# Designing a minibinder for a B3/B4 tRNA-binding domain

The target is a B3/B4 tRNA-binding domain-containing protein from a Hadesarchaea archaeon.

Target sequence: MRLDPRITSLYPGFLAGSAVVTGLTVETSVEGLEERKRAVLEAWGSRDLRELSPYSEFLRRMGLEEGAFPLRLWAEEARRGKFPARNNVLDSCVLASLEHLVPVGAHDLLKVRGEVEVTLSSGEGSLTLQDGSRITPRQGEIVLRDGEKLLASYGRGEGSGTRIGFETSGVLFVAWNAPGIPRGRVEEALRAVSTYARRYCGGHVEKVEILE

Starting minibinder, 66 residues: GYTIEDMVKAAVKFMKENKNKGYTFEELLEMFKAHLKEKGFTEDDVTEEEVRFEFKIIAEIQGVKV

This is the structural model for those sequences.
Amino acid sequence: MRLDPRITSLYPGFLAGSAVVTGLTVETSVEGLEERKRAVLEAWGSRDLRELSPYSEFLRRMGLEEGAFPLRLWAEEARRGKFPARNNVLDSCVLASLEHLVPVGAHDLLKVRGEVEVTLSSGEGSLTLQDGSRITPRQGEIVLRDGEKLLASYGRGEGSGTRIGFETSGVLFVAWNAPGIPRGRVEEALRAVSTYARRYCGGHVEKVEILE
Amino acid sequence: GYTIEDMVKAAVKFMKENKNKGYTFEELLEMFKAHLKEKGFTEDDVTEEEVRFEFKIIAEIQGVKV
Repeated sequence: MRLDPRITSLYPGFLAGSAVVTGLTVETSVEGLEERKRAVLEAWGSRDLRELSPYSEFLRRMGLEEGAFPLRLWAEEARRGKFPARNNVLDSCVLASLEHLVPVGAHDLLKVRGEVEVTLSSGEGSLTLQDGSRITPRQGEIVLRDGEKLLASYGRGEGSGTRIGFETSGVLFVAWNAPGIPRGRVEEALRAVSTYARRYCGGHVEKVEILE
Repeated sequence: GYTIEDMVKAAVKFMKENKNKGYTFEELLEMFKAHLKEKGFTEDDVTEEEVRFEFKIIAEIQGVKV
């Protein structure tokens, strides 16, 4: 994975990182993971959504609305005692994100084409979201892409082009922060999702890295 | 007893304090295992395999060659 140096020039303190995990088994639920999901919901009952203000500020600098930002949506549901359960891989991402206040996403490695890059949107190209809707990321928005397509947008989250399904056996996990969120929280989120992938998804962690 | 989370917190601190002293990954791991014994961690708290796994991830995150 590469990080476009224009981003770090524009936004000192921005970090992105990844974990490559192979040999996973995707399942609807896993008992140990369900216990951790209950624990994070309990902790979120008393948390303040203002802890997300660095993300709100960063979204505004990119001209984006915070109401569709995945971490905010997950935090709002968690505060209401609800976890957006999908499968063990995606739940591991949501869990790590809620625990450390760092967005973590997942991409099926077999659906990635070429080198993955965190870069700036030109304002062109489309991203089909998980619900099937199509968007064009705003010019200057941070996006994830491979050699052929957009994979995710900072403001709206994961595209469907690398969707995790029951057939998935290899995953690229991607984490990124906002200026003002320290490197240590990105480290904790990547370690957490790597641990959950090993314990609850049966995966083998091939590589973990942070780019700055 | 101690948890895996307790071991991870210790590993993060240990790696930060020792990563620039010229040790190899394997040397750091053995030093850390000794450190855990000194702190009272037992095999029932965390297995050697679990310690190695978490320590490797922390090393990679902190830029230590594994």

The target site pairs an arginine-rich helix, bearing Arg191, Thr195, Arg198 and Arg199, with a strand that offers the hydrophobic Val205 and Val208. The binder meets it mainly through helix 3. Nothing here is tested in a laboratory: structures and effects on binding alike are a model's predictions.

## Variant 1

Problem: What do Ile57Lys and Ile61Leu, both in binder helix 3, do to the starting design?

Solution: The modelled interface deteriorates, so the start remains the running best. Ile57 rests against target Arg191 and Val208, and Ile61 against Glu187 and Val208, whereas the variant cannot be placed reliably. Lysine beside an arginine is a plausible cause, though neither substitution is tested alone.

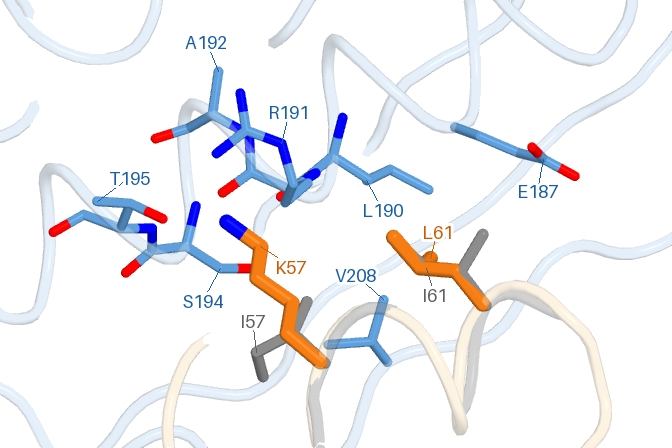
Ile57Lys and Ile61Leu are overlaid on the earlier pose, with old side chains gray, new ones orange, and target residues including Glu187, Arg191 and Val208 blue. In every panel, a dashed line is a polar contact in that particular model; the discussion ignores those that don't recur across predictions.

## Variant 2

Problem: How does Glu60Met, in helix 3, fare?

Solution: It brings a predicted loss and is dropped. Glu60 only grazes the target strand from Glu206 to Val208, yet with methionine the binder's position becomes uncertain. Such light contacts do not explain the result.

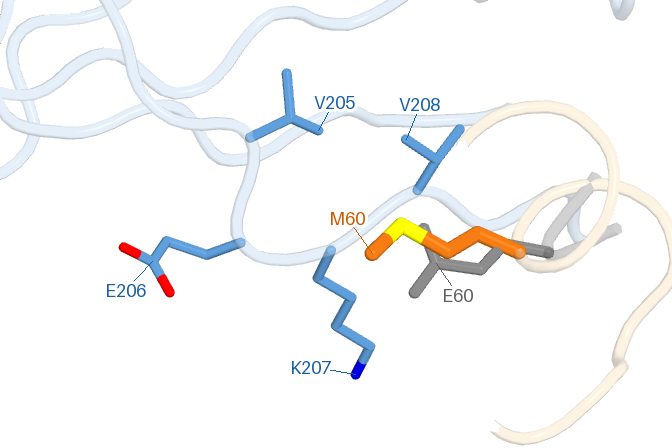
Glu60Met is shown beside target Glu206, Lys207 and Val208.

## Variant 3

Problem: What follows from Glu5Gln in helix 1 with Ile61Glu in helix 3?

Solution: The variant is a poorer predicted binder, with no dependable placement. Glutamine removes the charge that pairs with target Arg36, while Glu61 would put an acid near target Glu187. Either could be responsible.

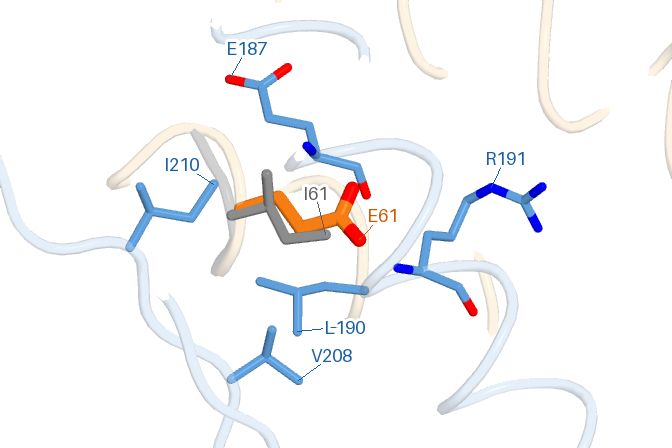
Ile61Glu is overlaid on the earlier pose near target Glu187, Arg191 and Val208.

## Variant 4

Problem: What about Leu29Phe in helix 2 with Glu50Asp in helix 3?

Solution: A predicted gain makes this the running best. Position 29 has no lasting target contact before or after. Glu50 has none either, but the shorter Asp50 forms a salt bridge with target Arg198, the likelier source of the gain.

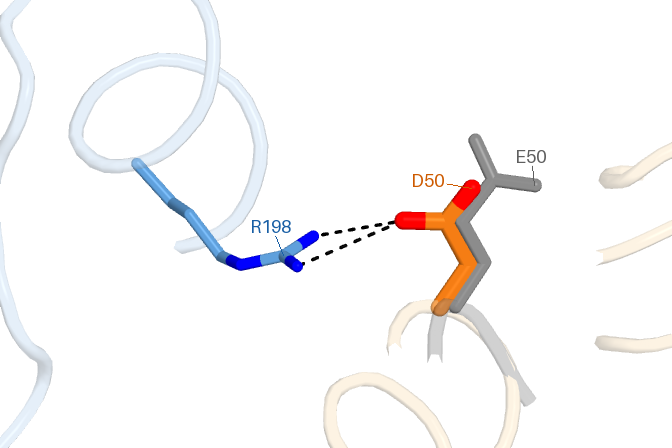
Glu50Asp appears with target Arg198.

## Variant 5

Problem: On this background, how does Glu60Met do alongside Ile4Val in helix 1?

Solution: The modelled interface improves, and both are kept. Met60 lies against target Lys207 and Val208, giving up glutamate's hydrogen bond to the Val208 backbone. Position 4 loses a faint touch on target Arg199, binder Ile57 gains Ser194, and Ile61 loses its backbone hydrogen bond to Arg183. Given variant 2, methionine's value seems to depend on the surrounding sequence.

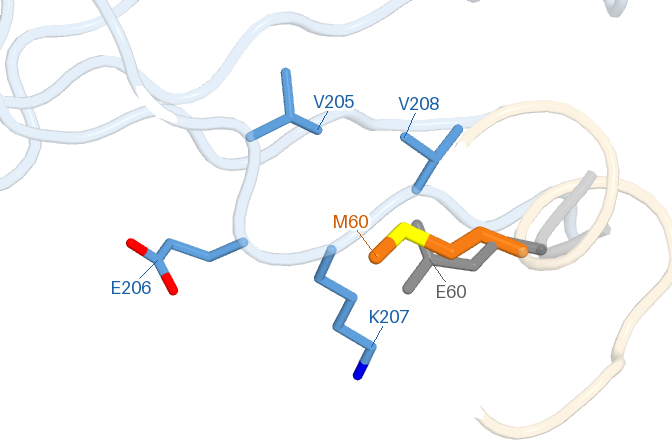
Glu60Met is drawn along the target strand from Val205 to Val208.

## Variant 6

Problem: What does the larger side chain of Val4Phe do?

Solution: It is expected to enhance affinity and is carried forward. Valine makes no persistent contact, while the ring brushes target Arg191 and Arg199. Extra reach may help, though the contact is light.

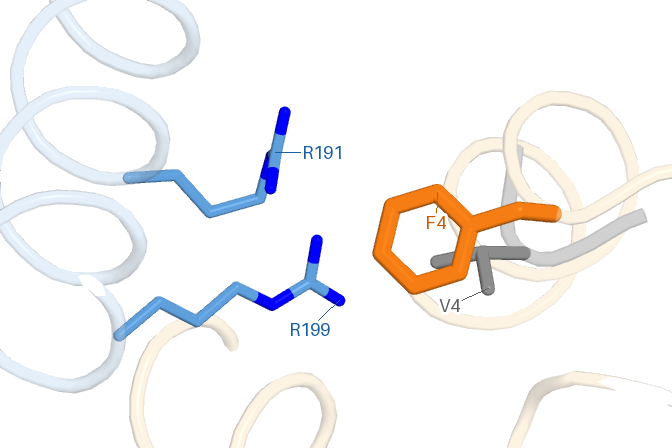
Val4Phe is shown with target Arg191 and Arg199.

## Variant 7

Problem: How do Phe4Ile, Phe53Gln and Met60Leu fare together?

Solution: The predicted loss is large. In helix 3, Phe53 covers target Ser194, Thr195, Arg198 and Val205, whereas glutamine keeps only Arg198. Leu60 loses Lys207, Ile4 grazes only Arg199, and binder Ile57 leaves Val208. New polar contacts from binder Glu54 and Lys56 apparently fail to compensate, but no single substitution can be blamed.

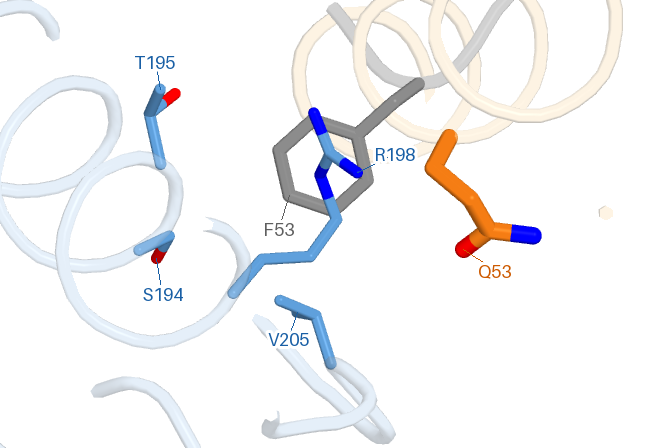
Phe53Gln appears among target Ser194, Thr195, Arg198 and Val205.

## Variant 8

Problem: What results from Phe4Trp, Phe53Glu and Ile61Glu?

Solution: This is a much poorer predicted binder, without a credible docking. Two hydrophobic interface residues become acids at once. As in variant 3, glutamate may be ill suited to Ile61's place by target Glu187 and Val208.

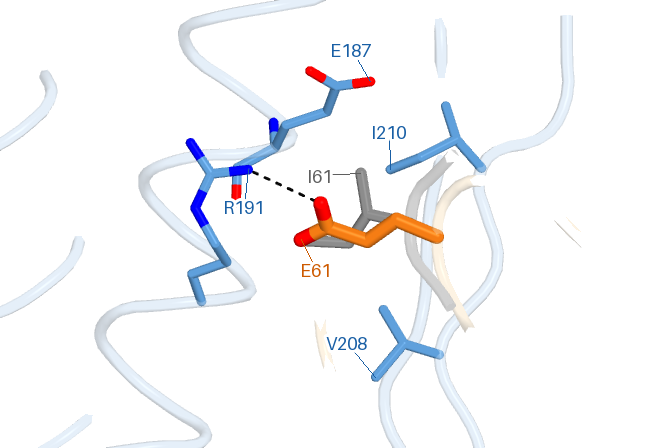
Ile61Glu is shown near target Glu187, Arg191, Val208 and Ile210.

## Variant 9

Problem: What does Phe53Lys do alone?

Solution: The modelled interface deteriorates sharply, so variant 6 remains the running best. Of the ring's partners, lysine retains only target Arg198, bringing two positive charges together, and binder Ile57 again leaves Val208. Repulsion, perhaps with reduced packing, seems to outweigh salt bridges gained elsewhere.

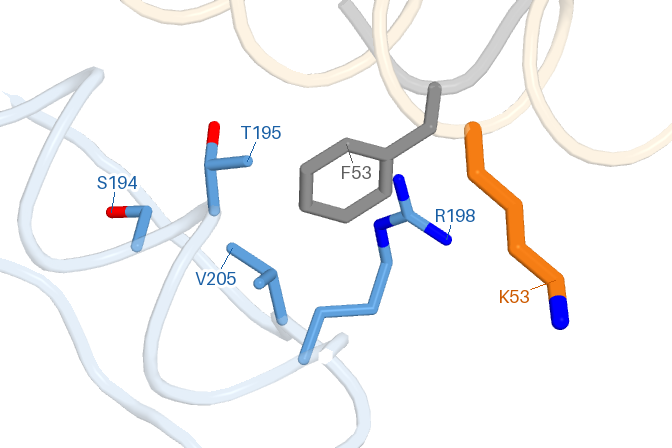
Phe53Lys is drawn with target Ser194, Thr195, Arg198 and Val205.

## Variant 10

Problem: What happens with Val8Leu in helix 1, Asn20Asp in a loop, and Phe53Glu?

Solution: The result is a better predicted binder, and all three join the running best. Glu53 also contacts only target Arg198, but with a complementary charge, although no salt bridge appears. Leu8 skims target Arg191 and Thr195, where valine leans on Arg191, and position 20 still has no stable contact.

Elsewhere, binder Glu5 and Lys16 gain salt bridges to target Arg36 and Glu187, and Phe4 reaches Thr195. Binder Glu54 loses its bridge to Arg191, and Ile57 leaves Val208. The ring at 53 is evidently dispensable here, but the credit cannot be divided among the substitutions.

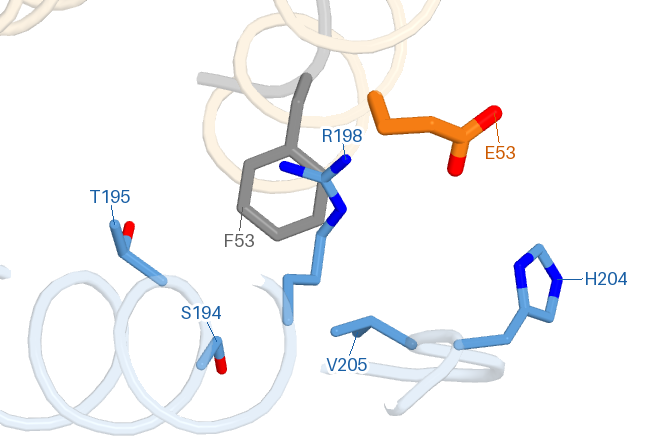
Phe53Glu appears near target Thr195, Arg198, His204 and Val205.

## Variant 11

Problem: How does Phe4Trp do by itself?

Solution: It is expected to reduce affinity, so phenylalanine stays. Phe4 lies against target Thr195 and Arg199, while tryptophan keeps only Arg199. The bigger ring may fit this spot less well.

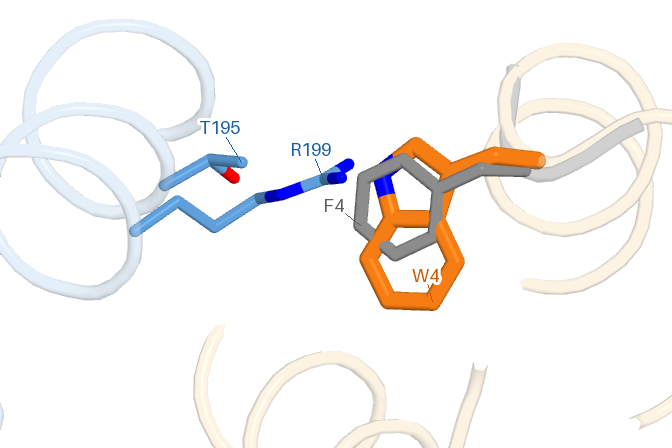
Phe4Trp is shown with target Thr195 and Arg199.

## Variant 12

Problem: What comes of Glu53Val with Ile61Thr?

Solution: A large predicted loss follows. Val53 still meets target Arg198, and Thr61 keeps isoleucine's partners while adding Leu190. However, binder Lys16 and Gln62 lose their salt bridge and hydrogen bond to target Glu187. Those losses, the missing charge at 53 or the added polarity at 61 could each matter.

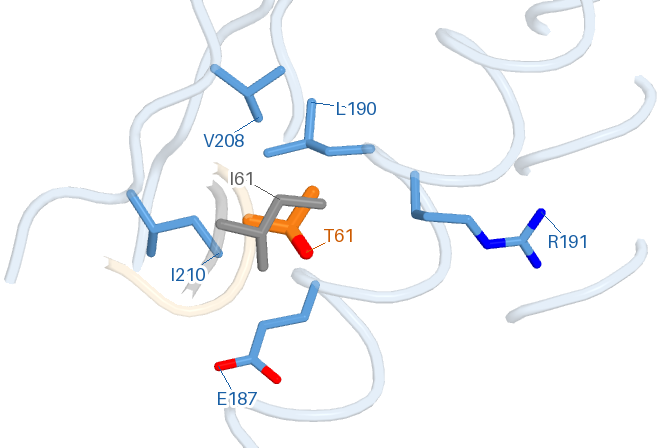
Ile61Thr is drawn among target Glu187, Leu190, Arg191 and Val208.

## Variant 13

Problem: How do Val46Leu in a loop and Glu54Leu in helix 3 fare?

Solution: The modelled interface deteriorates greatly, leaving no reliable arrangement. Val46 only brushes target Arg199, but Glu54 hydrogen-bonds to Thr195 and forms a salt bridge with Arg198. Leucine can do neither, making position 54 the stronger suspect.

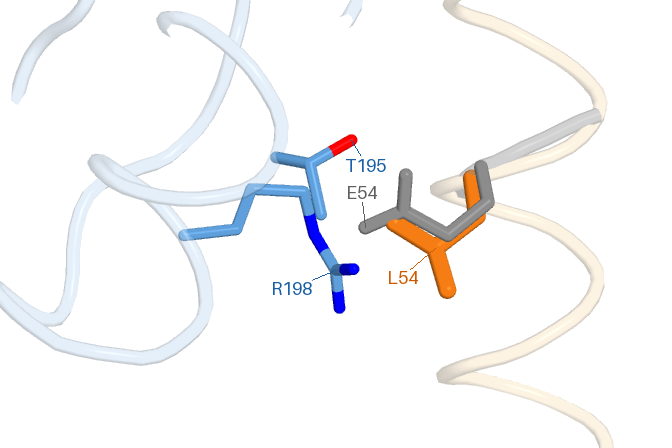
Glu54Leu is overlaid on the earlier pose beside target Thr195 and Arg198.

## Variant 14

Problem: What if Glu54Leu comes with Asp50Phe instead?

Solution: The pair is expected to reduce affinity severely, and the binder has no settled placement. Both acids that bridge to target Arg198 are gone, and hydrophobic replacements probably leave its charge poorly satisfied.

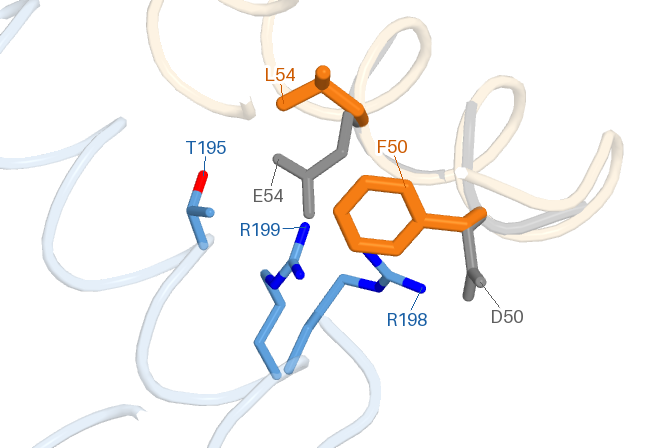
Asp50Phe and Glu54Leu are superimposed on the earlier pose with target Thr195, Arg198 and Arg199.

## Variant 15

Problem: What is the effect of Ile57Phe with Met60Ser?

Solution: The variant is a far poorer predicted binder, and its docking is uncertain. Ile57 sits among target Arg191, Ser194 and Val205, where a ring may be too bulky. Serine is probably too short to replace methionine's packing from Glu206 to Val208.

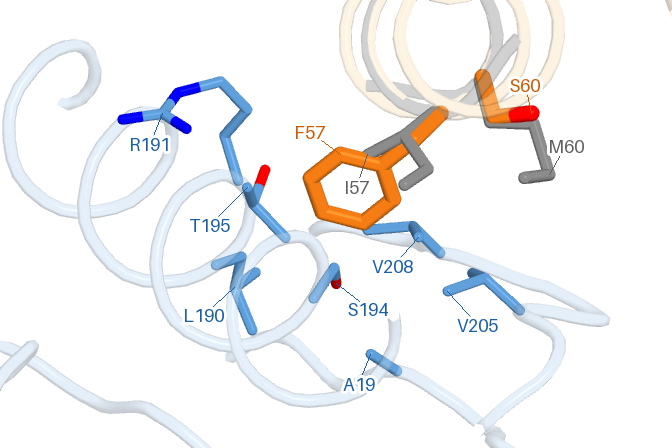
Ile57Phe and Met60Ser are overlaid on the earlier pose near target Arg191, Ser194, Val205 and Val208.

## Variant 16

Problem: How does the design respond to Val46Asp and Met60Asp?

Solution: It suffers a large predicted loss, with no trustworthy complex. An acid at 46 might seem to suit nearby target Arg199, but the short, charged Asp60 is unlikely to cover the target strand as methionine does. The two effects are not separated.

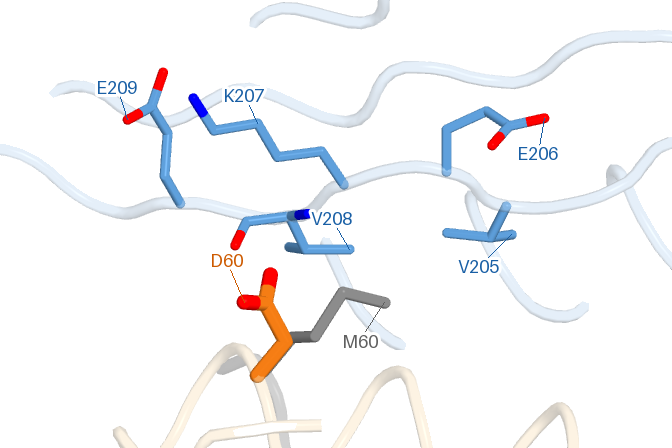
Met60Asp is superimposed on the earlier pose along target Val205 to Glu209.

## What the target wants

The best design overall is variant 10, a far better predicted binder than the start. It carries Ile4Phe, Val8Leu, Asn20Asp, Leu29Phe, Glu50Asp, Phe53Glu and Glu60Met.

Final sequence: GYTFEDMLKAAVKFMKENKDKGYTFEELFEMFKAHLKEKGFTEDDVTEEDVREEFKIIAMIQGVKV

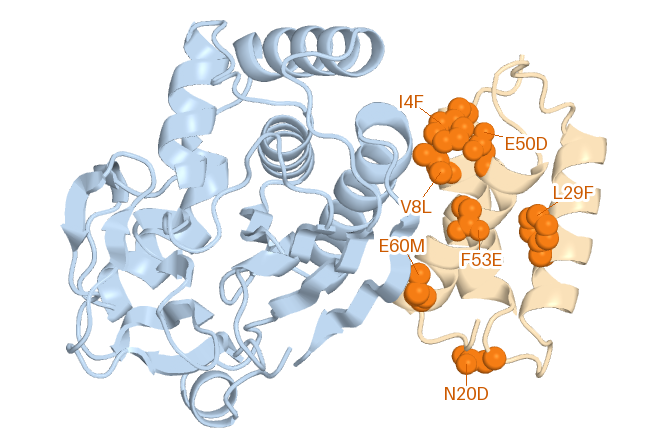
The whole final complex shows the target in pale blue and the binder in pale orange, with side chains changed from the start as orange spheres.

The predictions favor a helix 3 with two kinds of surface. One is acidic: binder Asp50, Glu53 and Glu54 gather around target Arg198, and Glu54 also hydrogen-bonds to Thr195. The other is hydrophobic: binder Ile57, Ile58 and Ile61 lie against target Arg191, while Ile57, Met60 and Ile61 cover the strand from Val205 to Val208.

Around this core, the predictions prefer phenylalanine to valine or tryptophan at binder position 4, beside target Thr195 and Arg199. Binder Glu5 pairs with target Arg36, and binder Lys16 and Gln62 with target Glu187.

They disfavor lysine at 53, which is tested alone. On the less direct evidence of combined substitutions, they also disfavor hydrophobic replacements at 50 and 54, lysine or phenylalanine at 57, short polar side chains at 60, and polar or acidic ones at 61.